Q: The target is a Helicobacter shikimate kinase: MSNNIVLIGFMGAGKTTIGREVAKLCNSMLFDTDKMIEANYDMSVNEIFGRFGEEYFRECEVNLCNFIRDNVKNAVISTGGGIPMRYNLKKLGVVFYLKAPLEALIERVEDDTINMRPLFSRFEIIGDLYNDRIREYEVQADYIINALDDISEISNKIYSYIKGN
The starting minibinder is: MKKRIVQQLFLSLDDDGKKFEATVQTFEQPEDADPEDQESKELLDVENMKLTKKELKKFLKDAEKKYGDDVPFLIRFVR

The predicted pose of the binder on its target:
Amino acid sequence: MSNNIVLIGFMGAGKTTIGREVAKLCNSMLFDTDKMIEANYDMSVNEIFGRFGEEYFRECEVNLCNFIRDNVKNAVISTGGGIPMRYNLKKLGVVFYLKAPLEALIERVEDDTINMRPLFSRFEIIGDLYNDRIREYEVQADYIINALDDISEISNKIYSYIKGN
Amino acid sequence: MKKRIVQQLFLSLDDDGKKFEATVQTFEQPEDADPEDQESKELLDVENMKLTKKELKKFLKDAEKKYGDDVPFLIRFVR
């Protein structure tokens, strides 16, 4: 039995930051799927995407998820935001969706006095990407957590769910 | 064989959402190649940045002035 805690959610939702705190609370280890892939290639995810293409990167993600399913137990897994579109993460453990509206995630970015919405209207693809994914995040979630709460509140809530089971 | 220059901006957010992670790749490929054909791409340059909202806005405006409409500038959100 894998007993992993699996964090899902859109980019910027704090999966690795929260995962680190949950791992501390559980006296466990954090596995970040993006960092593991980057380590194998000695490249950033952006570089892998650009050099080898999206489909190649998604295959790397699926292969890593299969490795985690078969070999990793009692860990905290921070997952890349696109993984749920290609892999059923319930196979890895108990899934927590760190949910926030797209607008709130964009507003977190430093320099809050600058409104990015007029600029991002030229790049509607982030909105389309977000909308394409949120249904699947909800389908795969065992629990949905408000990503806008304080880090300690989120981490303690996740910990309490795990201890209560 | 005619070739084209293409720029792609791969953009994502830091895990805690404080900065944009940006990578600009400049590559060359045959003009008639499928834009998604990775084997036809010849990578010419890679630039990695972590940017605030203000810095990203400035970068995009500077790129728009430098390249205009003659060089495709593709933006992709990654992750």
Where do they meet?

A: The binder's strands lie against target Asn46 to Glu54 and Ile126, and its helix meets target Glu107 to Leu119. Binder Asp15 reaches the target's Gly14 to Thr17. All structures and outcomes here are computed, not measured.

Q: In the first round, is p.Glu21Ser + p.Arg79Asp worth synthesizing for tighter binding?

A: Likely yes; predicted binding improves, and it becomes the baseline. At the binder's tip, Arg79 pairs with target Asp34 and Glu38, whereas Asp79 forms a salt bridge with target Arg133 and hydrogen-bonds to the backbone of Met11 and Gly81. In the second strand, Ser21 turns a glancing contact with target Asn46 into a backbone hydrogen bond. Either change could be responsible.

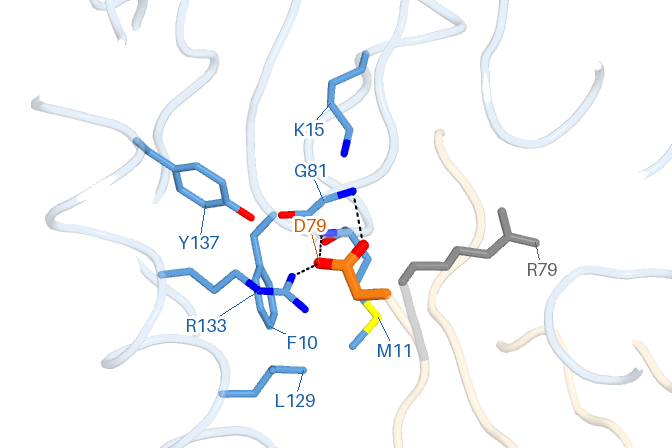
Here p.Arg79Asp is shown near target Met11, Gly81 and Arg133, with the old side chain gray, the new orange and target residues blue. Dashes in these pictures mark polar contacts in a single prediction; the text goes by what most predictions agree on, which may be fewer bonds.

Q: How does p.Gln38Pro compare with the baseline?

A: Predicted affinity matches closely, so the baseline stays. This binder loop keeps touching target Phe52 and loses Gly53, apparently a minor contact.

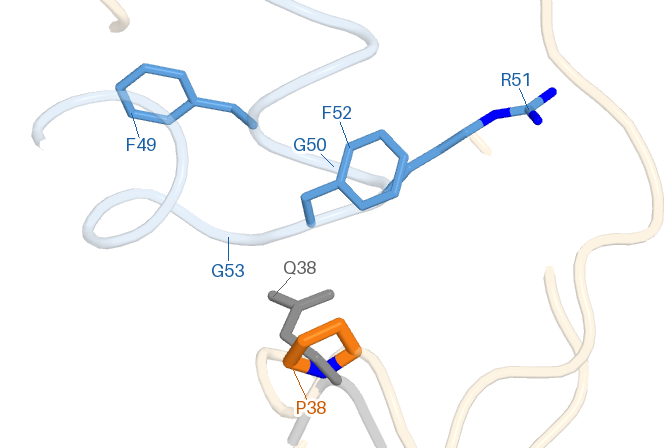
The p.Gln38Pro change beside target Phe52 and Gly53.

Q: Is p.Phe77Asp worse at binding?

A: Yes, predicted to be far worse, with no reliable docking. In the binder's fourth strand, Phe77 nestles among target Met11, Phe120 and Ile126. That greasy patch probably cannot accommodate a small, charged group.

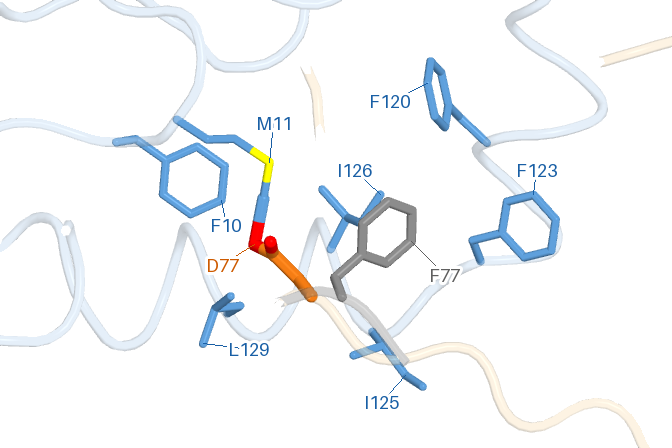
The p.Phe77Asp change among target Met11, Phe120 and Ile126.

Q: Does p.Gln38Asn strengthen or weaken binding?

A: Neither, by prediction, and it is set aside. The shorter amide only grazes target Phe49 to Gly53, again suggesting this loop position contributes little.

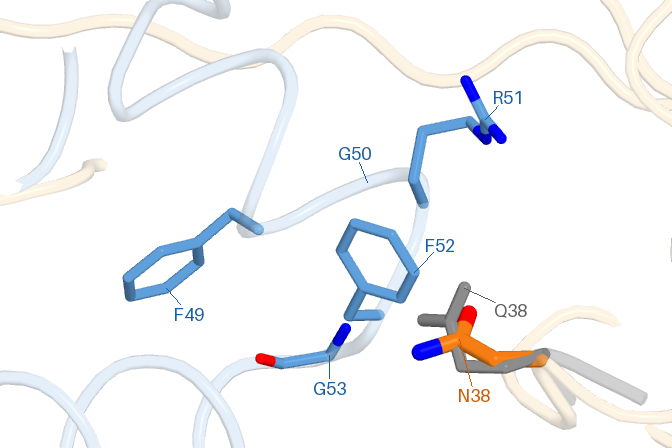
The p.Gln38Asn change beside target Phe49 to Gly53.

Q: Is p.Val46Arg + p.Leu56Asn + p.Asp79Val worth making?

A: No, predicted binding is far worse, and the binder's placement becomes uncertain. In the baseline, strand residue Val46 touches target Glu47 and helix residue Leu56 touches target Leu119. Valine at 79 cannot pair with target Arg133, a plausible cause, though the other changes may share the blame.

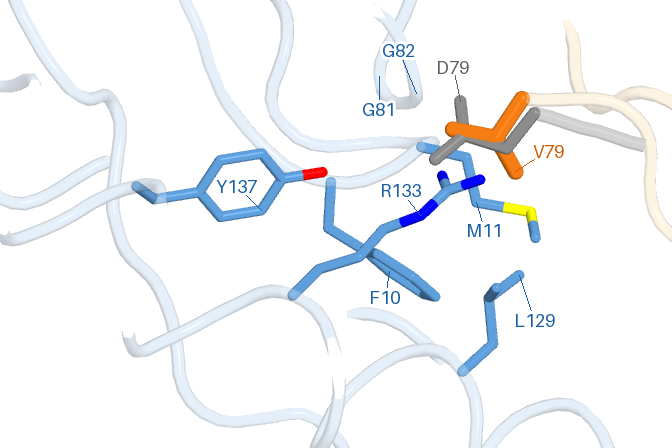
The p.Asp79Val change near target Met11, Gly81 and Arg133.

Q: How does p.Leu13Phe compare?

A: About level in predicted affinity, so the baseline stands. In the first strand, the ring keeps leucine's contacts with target Met11 and Gly12 and adds Leu105, Ile106, Val109 and Ile126. Binder Asp15 loses a contact with target Lys15. The wider hydrophobic contact brings no evident gain.

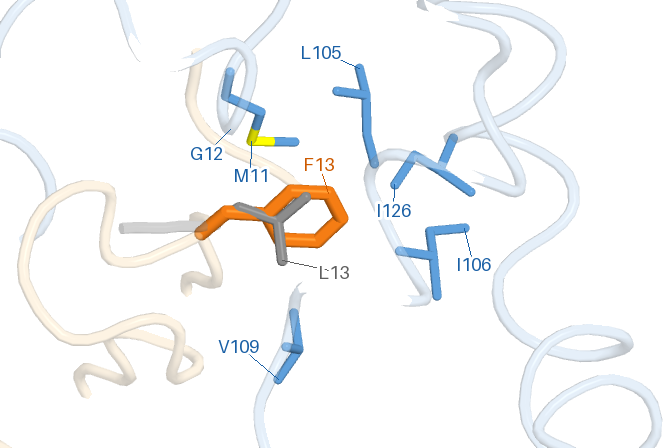
The p.Leu13Phe change near target Met11, Ile106 and Val109.

Q: Does p.Leu11Ser + p.Gly17Leu + p.Lys19Tyr bind worse?

A: Yes, far worse by prediction, without a dependable bound arrangement. In the baseline, binder Leu11 skims target Asn46, while loop residues Gly17 and Lys19 provide a backbone hydrogen bond to target Val109 and contact with Glu110. Replacing glycine may strain the loop, but no change is isolated.

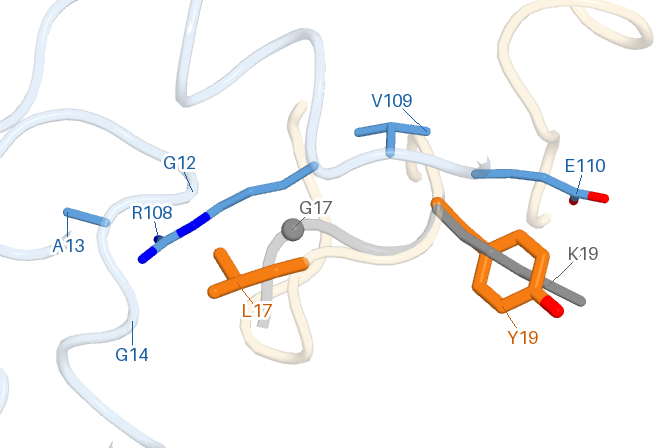
The p.Gly17Leu + p.Lys19Tyr changes near target Val109 and Glu110.

Q: Does p.Thr23Phe strengthen or weaken binding?

A: It is predicted to strengthen it and becomes the baseline. Threonine, in the second strand, touches only target Asn46; phenylalanine also covers Glu47, Gly50 and Arg51. Glycine's lack of a side chain probably leaves room for a flat ring against this helix. Binder Ser12 gains a hydrogen bond to target Asn46, and binder Asn48 to target Ser44 and Glu47, while binder Phe10 and Gln25 lose contacts.

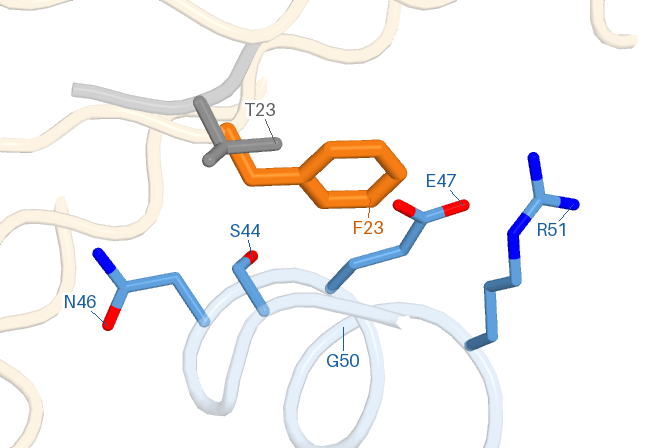
The p.Thr23Phe change against target Asn46, Glu47, Gly50 and Arg51.

Q: Is p.Asp15Gln + p.Ile75Tyr worth synthesizing?

A: No, it is predicted to bind worse. Binder Asp15 hydrogen-bonds along the backbone of target Gly14 to Thr17, a phosphate-binding motif suited to negative charge; neutral glutamine merely touches Thr16. In the fourth strand, Tyr75 contacts target Arg122 but loses isoleucine's contact with Phe123 and backbone bond to Glu124. Either loss could matter.

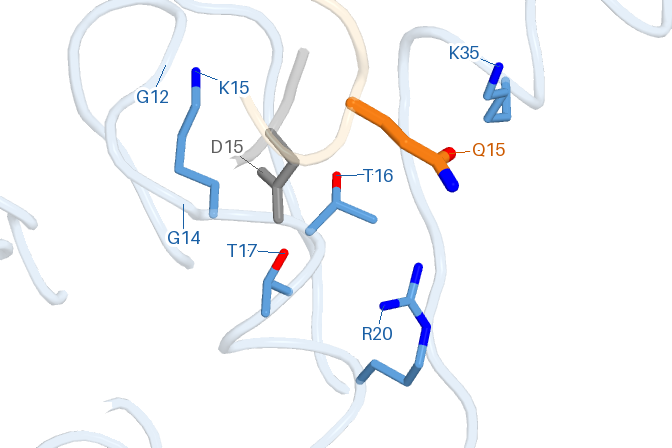
The p.Asp15Gln change beside target Gly14 to Thr17.

Q: How does p.Val46Leu compare?

A: Predicted binding is much the same, and the change is not kept. Either side chain on the binder's third strand only brushes target Arg51, so extra length seems to offer little.

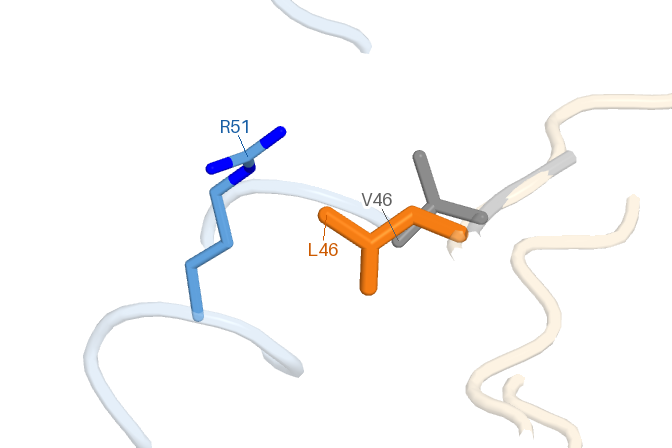
The p.Val46Leu change near target Arg51.

Q: Is p.Arg76Glu + p.Phe77Glu worse at binding?

A: Yes, predicted to be far worse. Binder Arg76 lies against target Phe49 and forms salt bridges with Glu54 and Glu124; glutamate instead puts like charge beside Glu54. Binder Glu77 keeps target Ile126 but loses Met11, Phe123 and a backbone bond to Glu124. Charge repulsion and lost hydrophobic contact may both contribute.

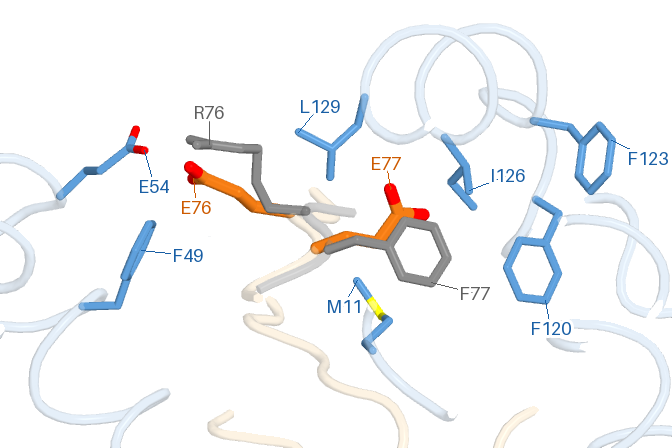
The p.Arg76Glu + p.Phe77Glu changes near target Glu54, Phe123 and Ile126.

Q: Does p.Leu13Met + p.Phe20Ile + p.Phe23Glu strengthen or weaken binding?

A: It is predicted to weaken it greatly. Binder Met13 keeps target Met11 but loses Ile106, while Ile20 still touches target Val109. Binder Glu23 gives up target Gly50 and Arg51 and sits near the like-charged Glu47, making it a suspect, though an unproven one.

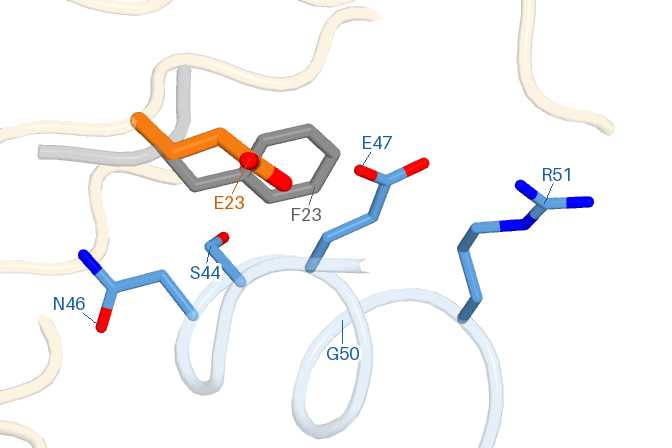
The p.Phe23Glu change beside target Glu47, Gly50 and Arg51.

Q: Is p.Phe23Asn worth making?

A: No, predicted binding is far worse. Asparagine retains target Asn46 and Glu47 but loses Gly50 and Arg51, and binder Asn48 loses its hydrogen bonds to the target. Even a neutral replacement is costly, suggesting the ring's broad surface matters.

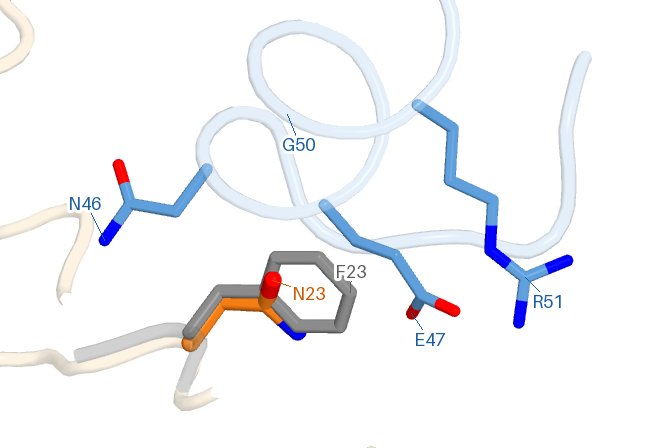
The p.Phe23Asn change beside target Asn46, Glu47, Gly50 and Arg51.

Q: How does p.Ser12Asp + p.Val78Phe + p.Asp79Arg compare?

A: It falls far short in prediction, with no trustworthy binding position. The changes replace binder Ser12, which hydrogen-bonds to target Asn46; Val78, which rests against target Asn46 and Phe49; and Asp79, the partner of target Arg133. The starting design docks with Arg79, so that change alone may not explain this.

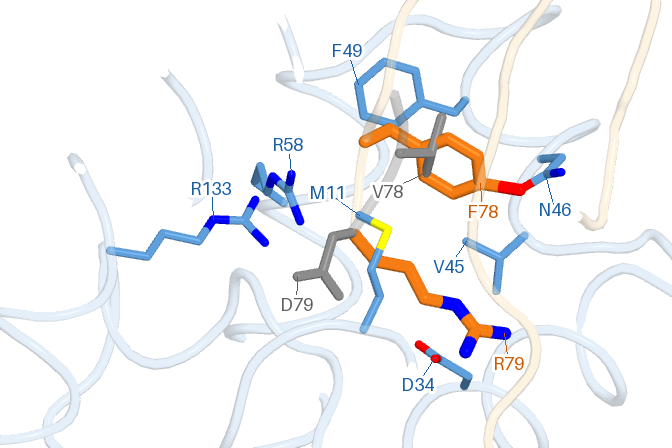
The p.Val78Phe + p.Asp79Arg changes near target Asn46, Phe49 and Arg133.

Q: Does p.Asp70Gly + p.Pro72Val + p.Ile75Met bind worse?

A: No, it is predicted to bind better and becomes the baseline. Binder loop position 70 has no lasting target contact either way. Val72 rests against target Ser121, where proline only grazes Phe120. Met75 keeps isoleucine's contacts with target Phe123 and Glu124, adding Phe120 and a backbone bond to Arg122. Binder Lys53, Lys57 and Leu60 also gain contacts. The fourth strand may pair better with the target, but the credit cannot be divided.

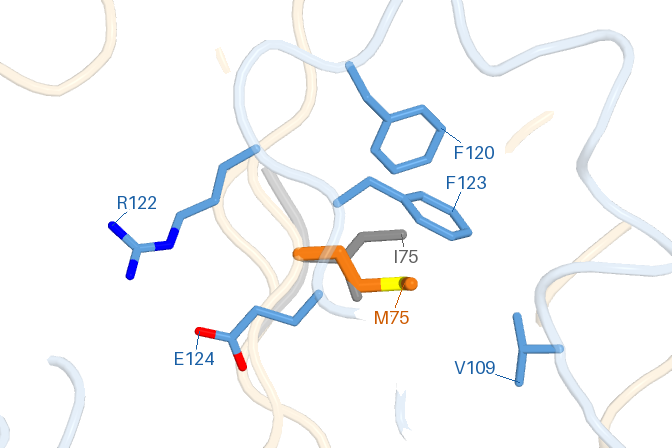
The p.Ile75Met change near target Phe120, Arg122, Phe123 and Glu124.

Q: Does p.Phe23Thr + p.Met75Ile strengthen or weaken binding?

A: It is predicted to weaken it. Binder Thr23 loses target Gly50 and Arg51; Ile75 keeps the backbone bonds but loses target Phe120. The earlier gain from Phe23 could account for this, so methionine's own value remains uncertain.

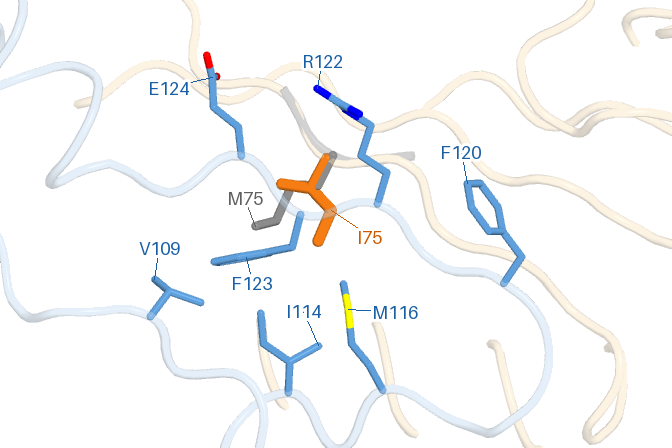
The p.Met75Ile change near target Phe120 and Phe123.

Q: Is p.Leu9Phe worth synthesizing?

A: Probably not; predicted binding looks unchanged. In the first strand, the ring reaches target Phe120, where leucine has no consistent target contact. Binder Lys53 loses its salt bridge to target Glu107, perhaps offsetting that.

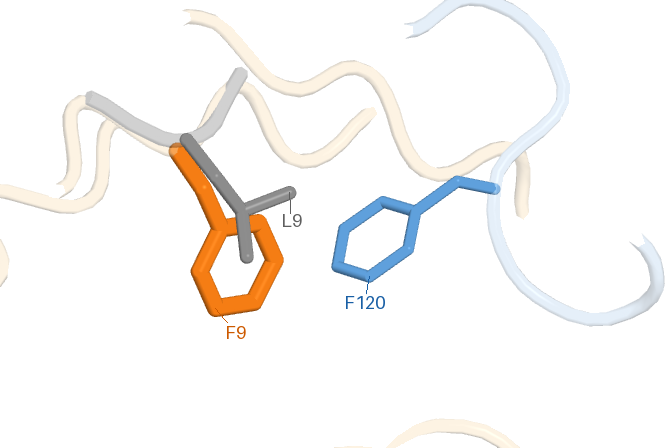
The p.Leu9Phe change near target Phe120.

Q: How does p.Leu11Phe + p.Asp79Ser compare?

A: Its predicted affinity falls far below the baseline's. Binder position 11 only skims target Asn46 either way. Ser79 keeps hydrogen bonds to target Gly81 and Arg133 but loses the salt bridge and the bonds to Met11, Arg58 and Gly82. The missing carboxylate is the likelier cause, although it is not isolated.

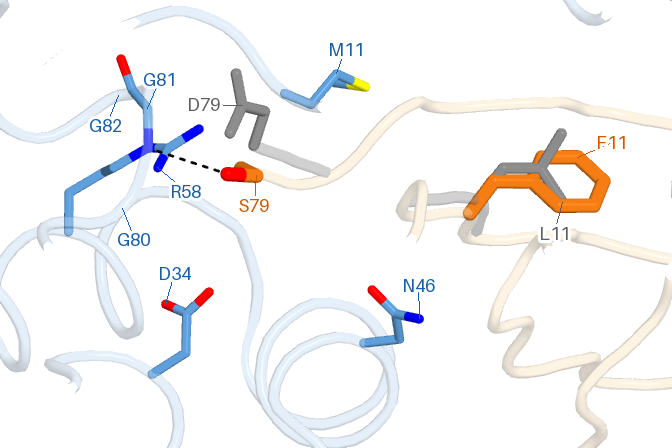
The p.Leu11Phe + p.Asp79Ser changes near target Met11, Asn46 and Gly81.

Q: Which design is best overall?

A: The one carrying p.Glu21Ser + p.Thr23Phe + p.Asp70Gly + p.Pro72Val + p.Ile75Met + p.Arg79Asp, predicted to bind far better than the start: MKKRIVQQLFLSLDDDGKKFSAFVQTFEQPEDADPEDQESKELLDVENMKLTKKELKKFLKDAEKKYGDGVVFLMRFVD

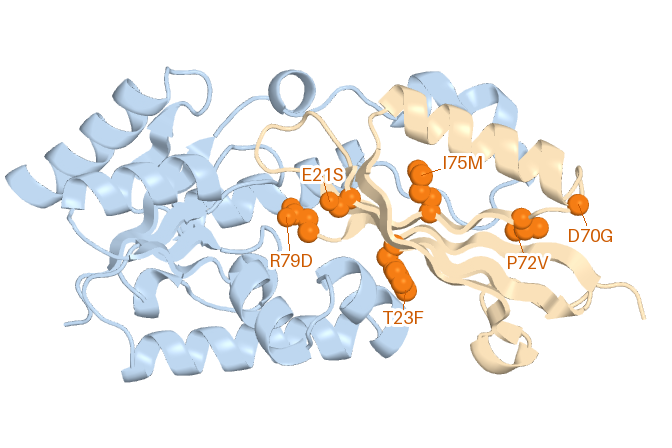
The final complex, with target pale blue, binder pale orange and side chains differing from the start as orange spheres.

Q: What does this target want from a binder?

A: The predictions favor an aromatic ring at binder position 23 against target Gly50 and Arg51, and another at 77 against target Met11 and Ile126. Single changes support both. Evidence from combined changes favors aspartate at 79 by target Arg133, aspartate at 15 by target Gly14 to Thr17, and arginine at 76 between target Glu54 and Glu124. It also favors backbone pairing with target Leu119 to Glu124, with a hydrophobic residue such as methionine at binder position 75.

The predictions argue against small polar or acidic residues at binder positions 23 and 77, negative charge at 76, and removing either aspartate. Added bulk at 9, 13 or 46 and the replacements tried at 38 bring no predicted gain.